Substitutions in a minibinder against a DUF2911 domain-containing protein

The target was a DUF2911 domain-containing protein from Bacteroidota.

Target sequence: MAACTDNAQQGKTREDHETSPENKENRVSPATSTTADLHGNTVTVQYGSPRVKGRVIWGGLVPYGQVWRTGANEATTITFSQDVLIEGQLLKADTYSLFTIPEADQWIIIFNLEEKQWGAFKYDQEQDALRMEVTPVIGESLTENMTFTLEPQDNGGVIRFQWEFLTIDIPFVNAPAAG

Starting minibinder sequence: MLDQLIAAIQAAIDSVEKIGNAENISMLVGVYLGKLAREAGGDRQIRAAIRRGRRYIRRFRRRAAKITSEAAHSRLLRRLLRRLRRRLRRLRRQ

The two are predicted to dock like this:
């Protein structure tokens, strides 16, 4: 179990105070939000933003082949104010939890209808609204803080995930209006 | 295999103490137990050890699902893994 030894140290030996809530933005992995208007679709990603801190992330701290909250603490959420198409599949305007299954060569991205979750403990595949596969791009520049960015593209956009040396792009187009 | 499992449980305990990423560590232990189950053949002692390990991981995940504190998850996983380690050491002596 190499990943159980010294590779997994996202961590912080912190106290999430069980007796009182703390400001989520002051966490070791701060609660973070990014919002953009992508051709009339207001898209918001809310996530915990862990740091690399010299650790091996993929296949180490974040195991391959397991459903992951795509962040820290609460599961990542993404909100679309308008319907979108992702690889031609309709995803209705709503808030979704965004889970992933990392792999070395191809990730599964999961949009799940149960938007309020801590970690992946209560993940239920029957609540998946959409699954898609993406190929990660491995670069040479370190992204120390896990980051989602939102880039406009055509009549939609790209949801970009970056952490360590890895980039995942999830392109979408805004769904046509009825009529 | 039992010595390897006990060592893996110890490594998991150490990782939880240093890092507090209990959900991920519990998943890594679960994956390792699955690997051992595929390799165990007919060894009664190893199969019993694996079943016990799986029960402890399920217990952790069930209890942790009700908690939204990383520190509480870490304390819970360490406690359960230490109990598991004691049971496996006892089993090894038999």
């Amino acid at each position: 179990m190499a990943a159980c030894t010294d590779n997994a140290q996202q961590g912080k030996t912190r106290e999430d105070h069980e007796t009182s809530p703390e400001n989520k933005e002051n966490r070791v992995s701060p609660a973070t939000s990014t919002t953009a208007d992508l051709h009339g679709n207001t898209v918001t990603v809310q996530y915990g933003s862990p740091r690399v801190k010299g650790r091996v992330i993929w296949g180490g701290l974040v195991p391959y082949g397991q459903v992951w909250r795509t962040g820290a603490n609460e599961a990542t959420t993404i909100t679309f104010s308008q319907d979108v198409l992702i690889e031609g599949q309709l995803l209705k305007a709503d808030t979704y939890s965004l889970f992933t299954i990392p792999e070395a060569d191809q990730w599964i991205i999961i949009f799940n209808l149960e938007e309020k979750q801590w970690g992946a403990f209560k993940y239920d595949q029957e609540q998946d609204a959409l699954r898609m596969e993406v190929t990660p791009v491995i670069g040479e520049s370190l992204t120390e803080n896990m980051t989602f960015t939102l880039e406009p593209q055509d009549n939609g956009g790209v949801i970009r995930f970056q952490w360590e040396f890895l980039t995942i792009d999830i392109p979408f187009v805004n769904a046509p209006a009825a009529g | 295999m039992l010595d390897q499992l006990i060592a893996a449980i110890q490594a998991a305990i150490d990782s939880v103490e240093k890092i507090g990423n209990a959900e991920n560590i519990s998943m890594l232990v679960g994956v390792y137990l699955g690997k051992l189950a595929r390799e165990a053949g007919g060894d009664r002692q190893i199969r019993a050890a694996i079943r016990r390990g799986r029960r402890y991981i399920r217990r952790f995940r069930r209890r942790a699902a009700k908690i939204t504190s990383e520190a509480a998850h870490s304390r819970l996983l360490r406690r359960l893994l230490r109990r598991l380690r004691r049971r496996l050491r006892r089993l090894r002596r038999q």

All structures and binding outcomes below were predicted by computation, and none was measured in an assay.

In round 1, L28V greatly underperformed the starting design in silico. Binder L28, in helix 2, had rested against target P63. The variant could not be placed reliably on the target, so the contacts of the shorter valine were unknown. The starting design remained the baseline.

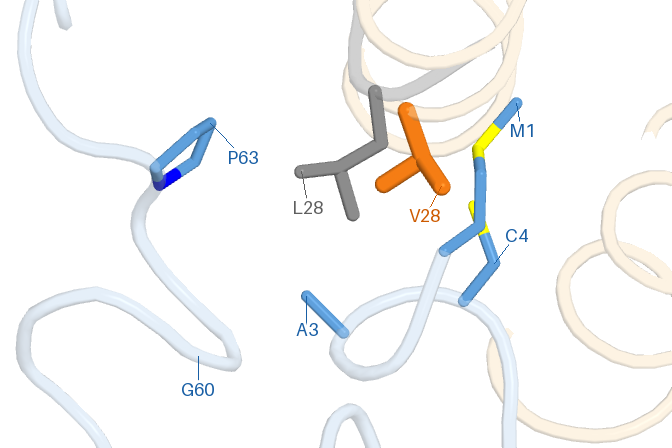
L28V overlaid on the earlier pose near target G60 and P63, with the old side chain in gray, the new one in orange and target residues in blue. Here and below, any dashes link polar atoms that lie close in one sampled model; the text goes by what most predictions agree on, which may be fewer bonds.

In round 2, I19Y was predicted to be harmless, though of no clear benefit. Binder I19, in helix 1, had only grazed target R55, whereas the larger tyrosine lay against it in a shifted pose. The closer contact brought no evident gain, and the substitution was not kept.

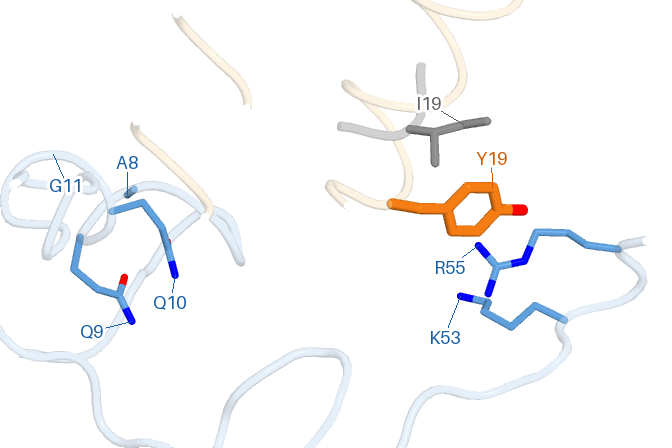
I19Y beside target K53 and R55.

Round 3 introduced N21E/T68Q, which was far superior by the score and became the baseline. Both positions lay in binder loops. N21 had made glancing contact with target L61 and R69, and E21 settled against L61, while Q68 kept the threonine's contact with target W118. The pose shifted, and binder A65 gained contact with target F121. The longer side chains may have seated the binder better, but neither substitution was tested alone.

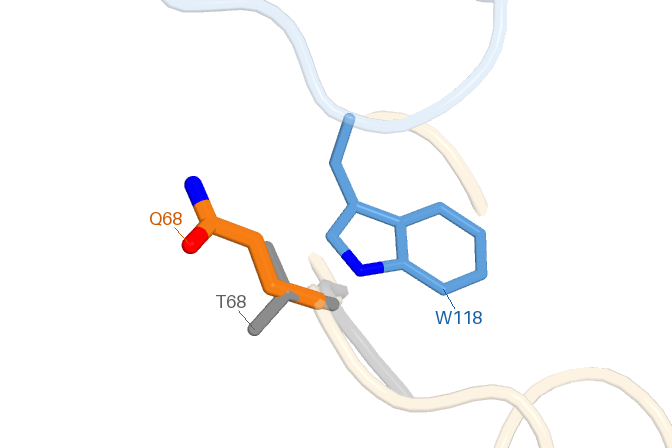
T68Q beside target W118.

In round 4, E23K/R61M was predicted to be very harmful and was discarded. Binder E23, in helix 2, had formed a salt bridge with target R69, hydrogen-bonded to the backbone of target A120 and lain along the G119–F121 loop. Binder R61, in helix 3, had leaned on target F121. No dependable pose emerged. Lysine would plausibly be repelled by R69, although its effect could not be separated from that of the methionine.

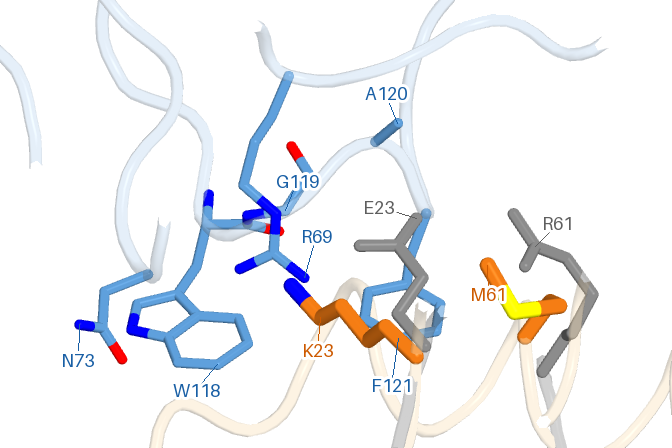
E23K/R61M overlaid on the earlier pose near target R69, A120 and F121.

Round 5 retested L28V, which outperformed the baseline in silico and was carried forward. The leucine had contacted target G60 and P63, and the valine retained P63. Elsewhere, binder E21 gained a salt bridge with target R69, and binder N24 packed against target L61. The contrast with round 1 suggested that the smaller side chain suited the pose adopted after N21E/T68Q, so that its value depended on the surrounding design.

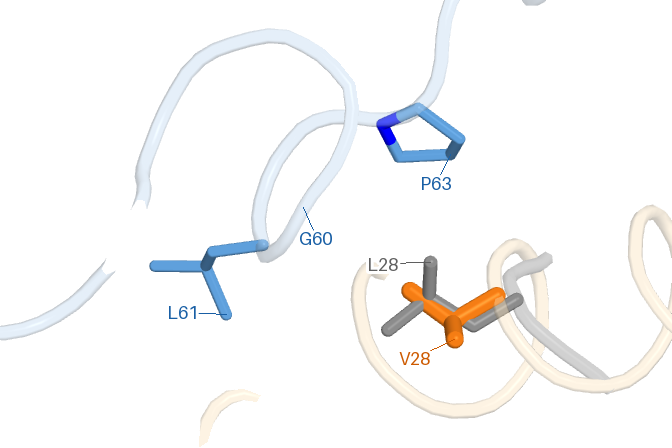
L28V beside target G60, L61 and P63.

H73Y, in round 6, was far inferior by the score and was dropped. Binder H73, in helix 4, had nestled against target W118 and F121, and the variant lacked a credible placement. Tyrosine often pairs well with aromatic residues, but its larger ring may not have fitted this space.

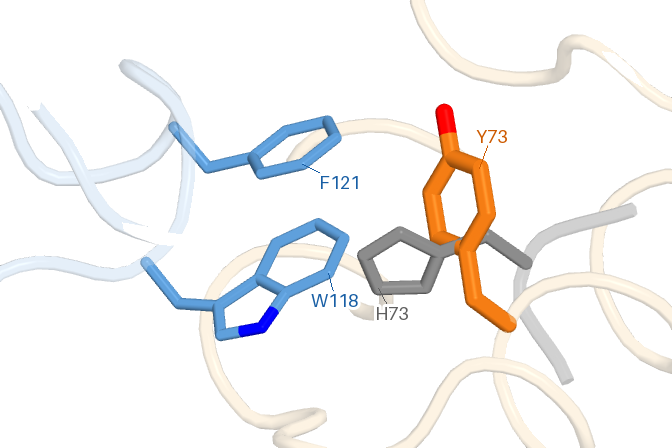
H73Y overlaid on the earlier pose near target W118 and F121.

Round 7 returned to I19Y, which was predicted to be helpful and joined the baseline. Binder I19 by then packed against target R55, and the tyrosine reached target K53 as well. An aromatic ring can lie along the long side chains of lysine and arginine and interact favorably with their charges. The K53 contact, absent in round 2, may explain the different outcome.

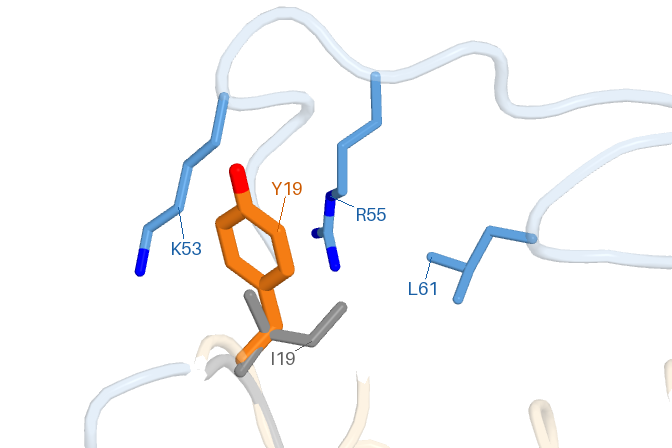
I19Y beside target K53, R55 and L61.

In round 8, E23Q underperformed in silico by a wide margin and was rejected. Glutamine preserved the packing on target G119, A120 and F121 and the hydrogen bond to the A120 backbone, but lost the salt bridge and packing with target R69. The pose shifted, and binder A65 parted from target K122. Because glutamine is close to glutamate in shape but neutral, this single substitution pointed to the importance of the negative charge.

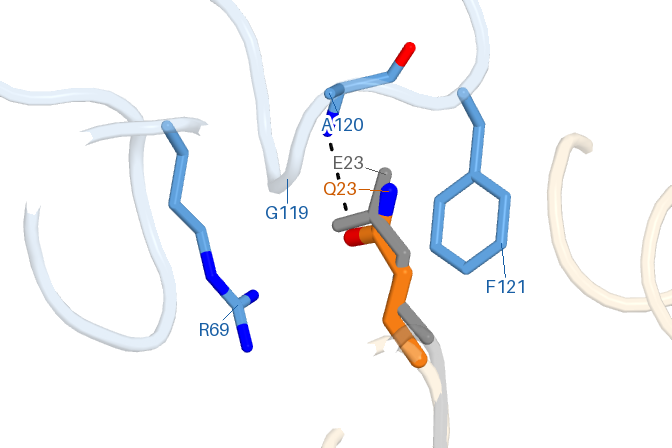
E23Q beside target R69, G119, A120 and F121.

Round 9 tested I67W/E70V, a pair predicted to be very harmful, and the baseline stood. Binder I67, in the loop before helix 4, had only brushed target W118, while binder E70, in that helix, had packed against it. The variant's position was too uncertain to show whether the bulky tryptophan, the loss of glutamate or both were responsible.

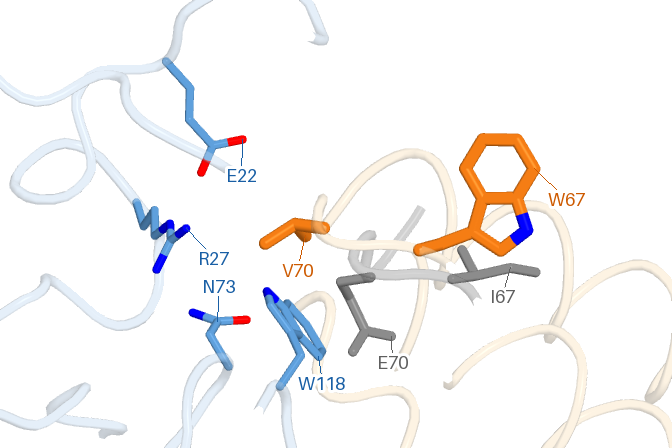
I67W/E70V with target E22, R27, N73 and W118.

In round 10, E23L/A65G was far inferior by the score and was set aside. Leucine could not reproduce the salt bridge to target R69 or the side-chain hydrogen bond to target A120. Glycine removed the methyl group with which binder A65, in helix 3, had touched target F121 and K122, and might also have loosened the helix. No reliable pose was available to distinguish these effects.

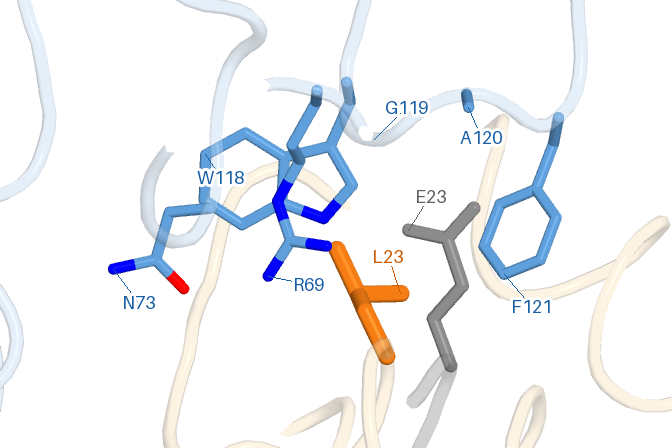
E23L with target R69, G119, A120 and F121.

E21D, in round 11, was level with the baseline by the score and was not adopted. In this baseline, binder E21 no longer bridged to target R69 and only skirted target S29, P50, R55 and L61. The shorter aspartate formed a salt bridge with R55. This brought no clear advantage, perhaps because ion pairs at the edge of an interface compete with water.

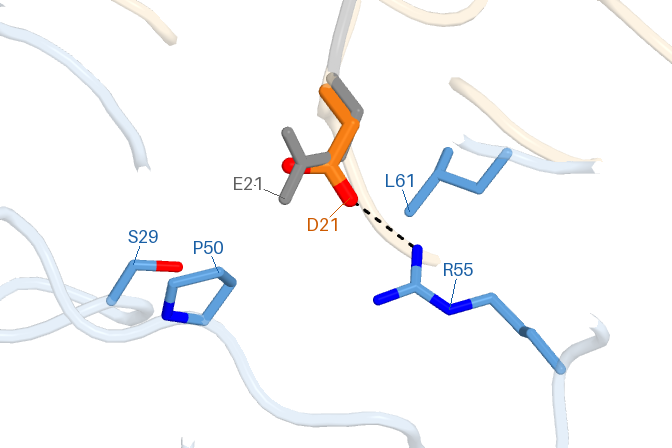
E21D beside target S29, P50, R55 and L61.

In round 12, E23H/A64D greatly underperformed in silico and was not retained. Histidine lacked the negative charge that had paired with target R69. Aspartate put a charge where binder A64, in helix 3, had met the nonpolar ring of target F121. Either change could have accounted for the absence of a trustworthy pose.

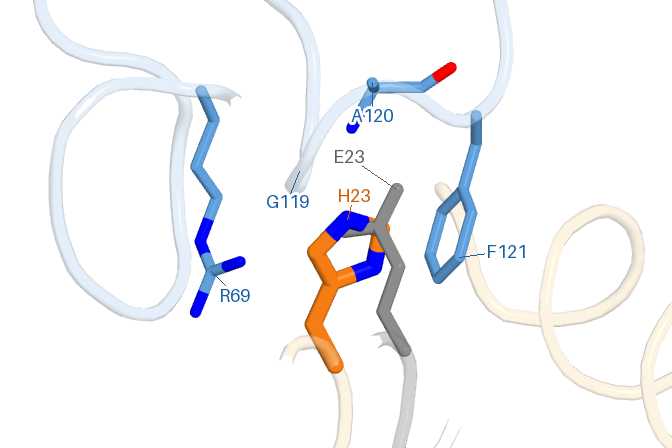
E23H with target R69, G119, A120 and F121.

Round 13 examined M27Y, which was predicted to be very harmful, and methionine was kept. At this helix 2 position, both side chains contacted target P63 and Q66, but with tyrosine the nearby binder V31 lost its contact with Q66. The rigid ring may have fitted less well than flexible methionine, although the contacts hardly explained so large an effect.

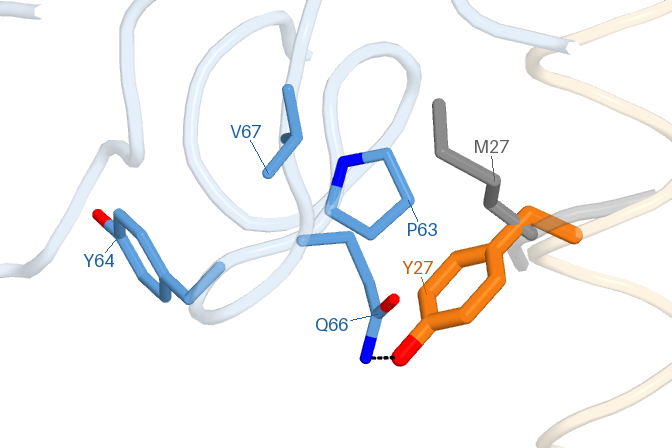
M27Y beside target P63, Y64, Q66 and V67.

In round 14, S69K/E70V was far inferior by the score, leaving the baseline unchanged. Binder loop residue S69 had grazed target W118, and lysine made only marginal contact with target D16, S20 and W118. Valine, like the glutamate before it, packed against W118. In the shifted pose, binder N24 and H73 gained hydrogen bonds to target R69 and W118, respectively, but binder E23 lost its packing on target A120, as did binder M27 on target Q66. These losses may have outweighed the gains. E70V also featured in round 9 but was never tested alone.

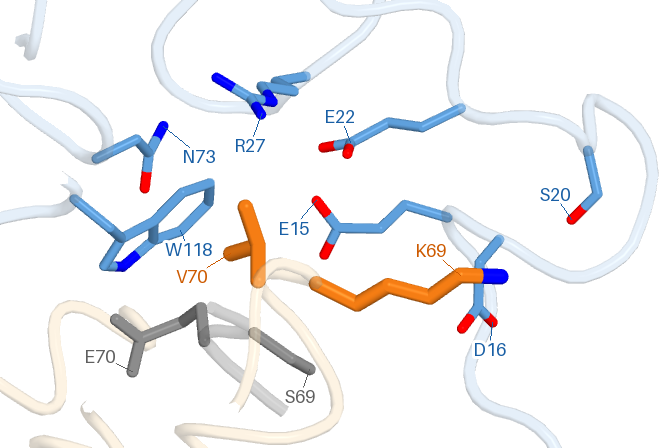
S69K/E70V with target D16, S20 and W118.

Y19F, in round 15, was predicted to be neutral, and tyrosine stayed in the baseline. Phenylalanine lay against target K53 and R55 just as tyrosine had, suggesting that the ring supplied the useful contact and the hydroxyl added little.

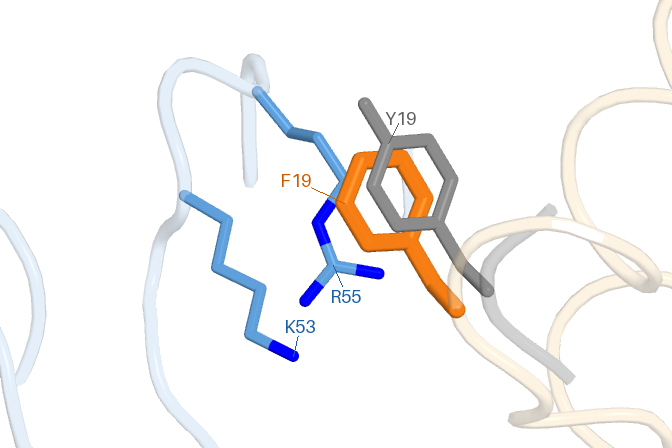
Y19F beside target K53 and R55.

Round 16 combined E21S/Q68F, which severely underperformed in silico and was discarded. Binder E21 had lightly touched target S29, P50, R55 and L61, and binder Q68 had rested on target W118. The variant could not be positioned with confidence, so the contacts did not reveal whether losing the acid or adding a ring to the loop mattered more.

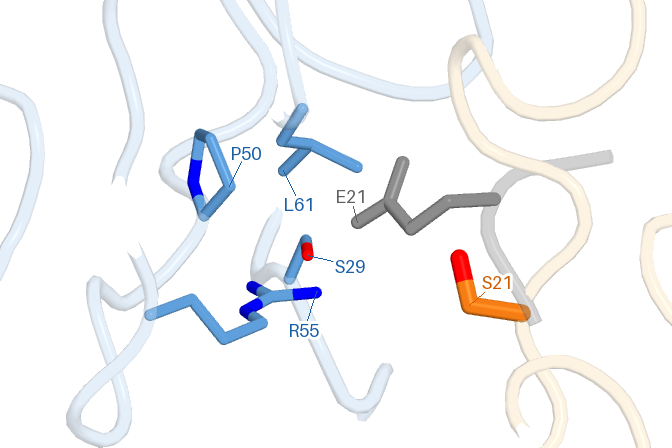
E21S overlaid on the earlier pose near target S29, P50, R55 and L61.

In round 17, Y19G/E23Y was predicted to be very harmful and was rejected. Glycine removed the ring that had covered target K53 and R55, while tyrosine replaced the acidic partner of target R69 with a bulky neutral group. No convincing pose was found, and both changes may have contributed.

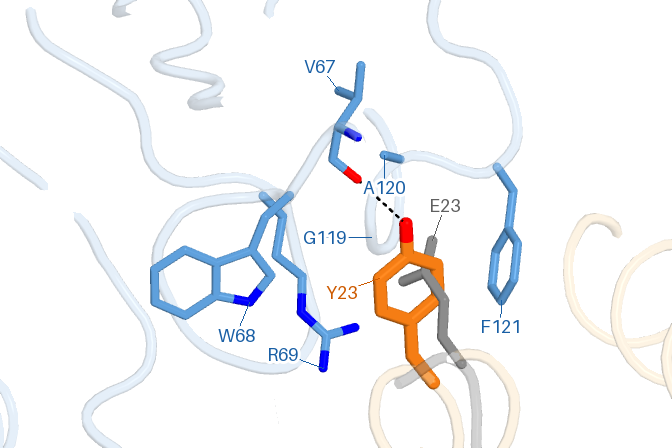
E23Y with target R69, G119, A120 and F121.

The best design overall was the baseline established in round 7, carrying I19Y/N21E/L28V/T68Q. It was far superior to the starting design by the score, and its interface was predicted with confidence.

Final minibinder sequence: MLDQLIAAIQAAIDSVEKYGEAENISMVVGVYLGKLAREAGGDRQIRAAIRRGRRYIRRFRRRAAKIQSEAAHSRLLRRLLRRLRRRLRRLRRQ

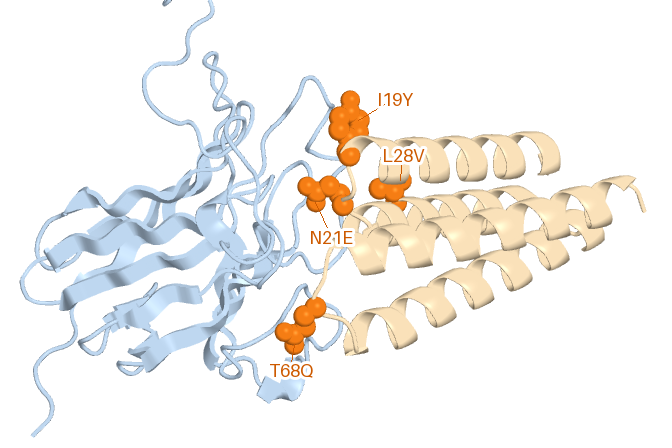
The final complex, with the target in pale blue, the binder in pale orange and the I19Y/N21E/L28V/T68Q side chains as orange spheres.

On this site formed by target loops, the predictions favored glutamate at binder position 23, pairing with target R69 and hydrogen-bonding to the target A120 backbone. Every variant that replaced it fared far worse, although only E23Q isolated the position. Along the same helix, binder N24 hydrogen-bonded to the backbone of target L61, and the nonpolar binder residues M27, V28 and V31 together covered target L61, P63 and Q66. Methionine was preferred to tyrosine at position 27, and valine to leucine at position 28 only once N21E/T68Q was present. In the later designs, position 19 was well served by either tyrosine or phenylalanine against target K53 and R55, and position 21 accepted either acidic residue.

The predictions also favored preserving the fit around the target's aromatic residues, with binder F60, R61, H73 and the small A64 and A65 around target F121, and binder Q68, E70 and H73 around target W118. They argued against removing the charge at binder position 23 or placing tyrosine at positions 27 or 73. More tentatively, since the evidence came only from paired substitutions, they disfavored large rings at positions 67 and 68, methionine at 61, aspartate at 64, glycine at 65 and valine at 70.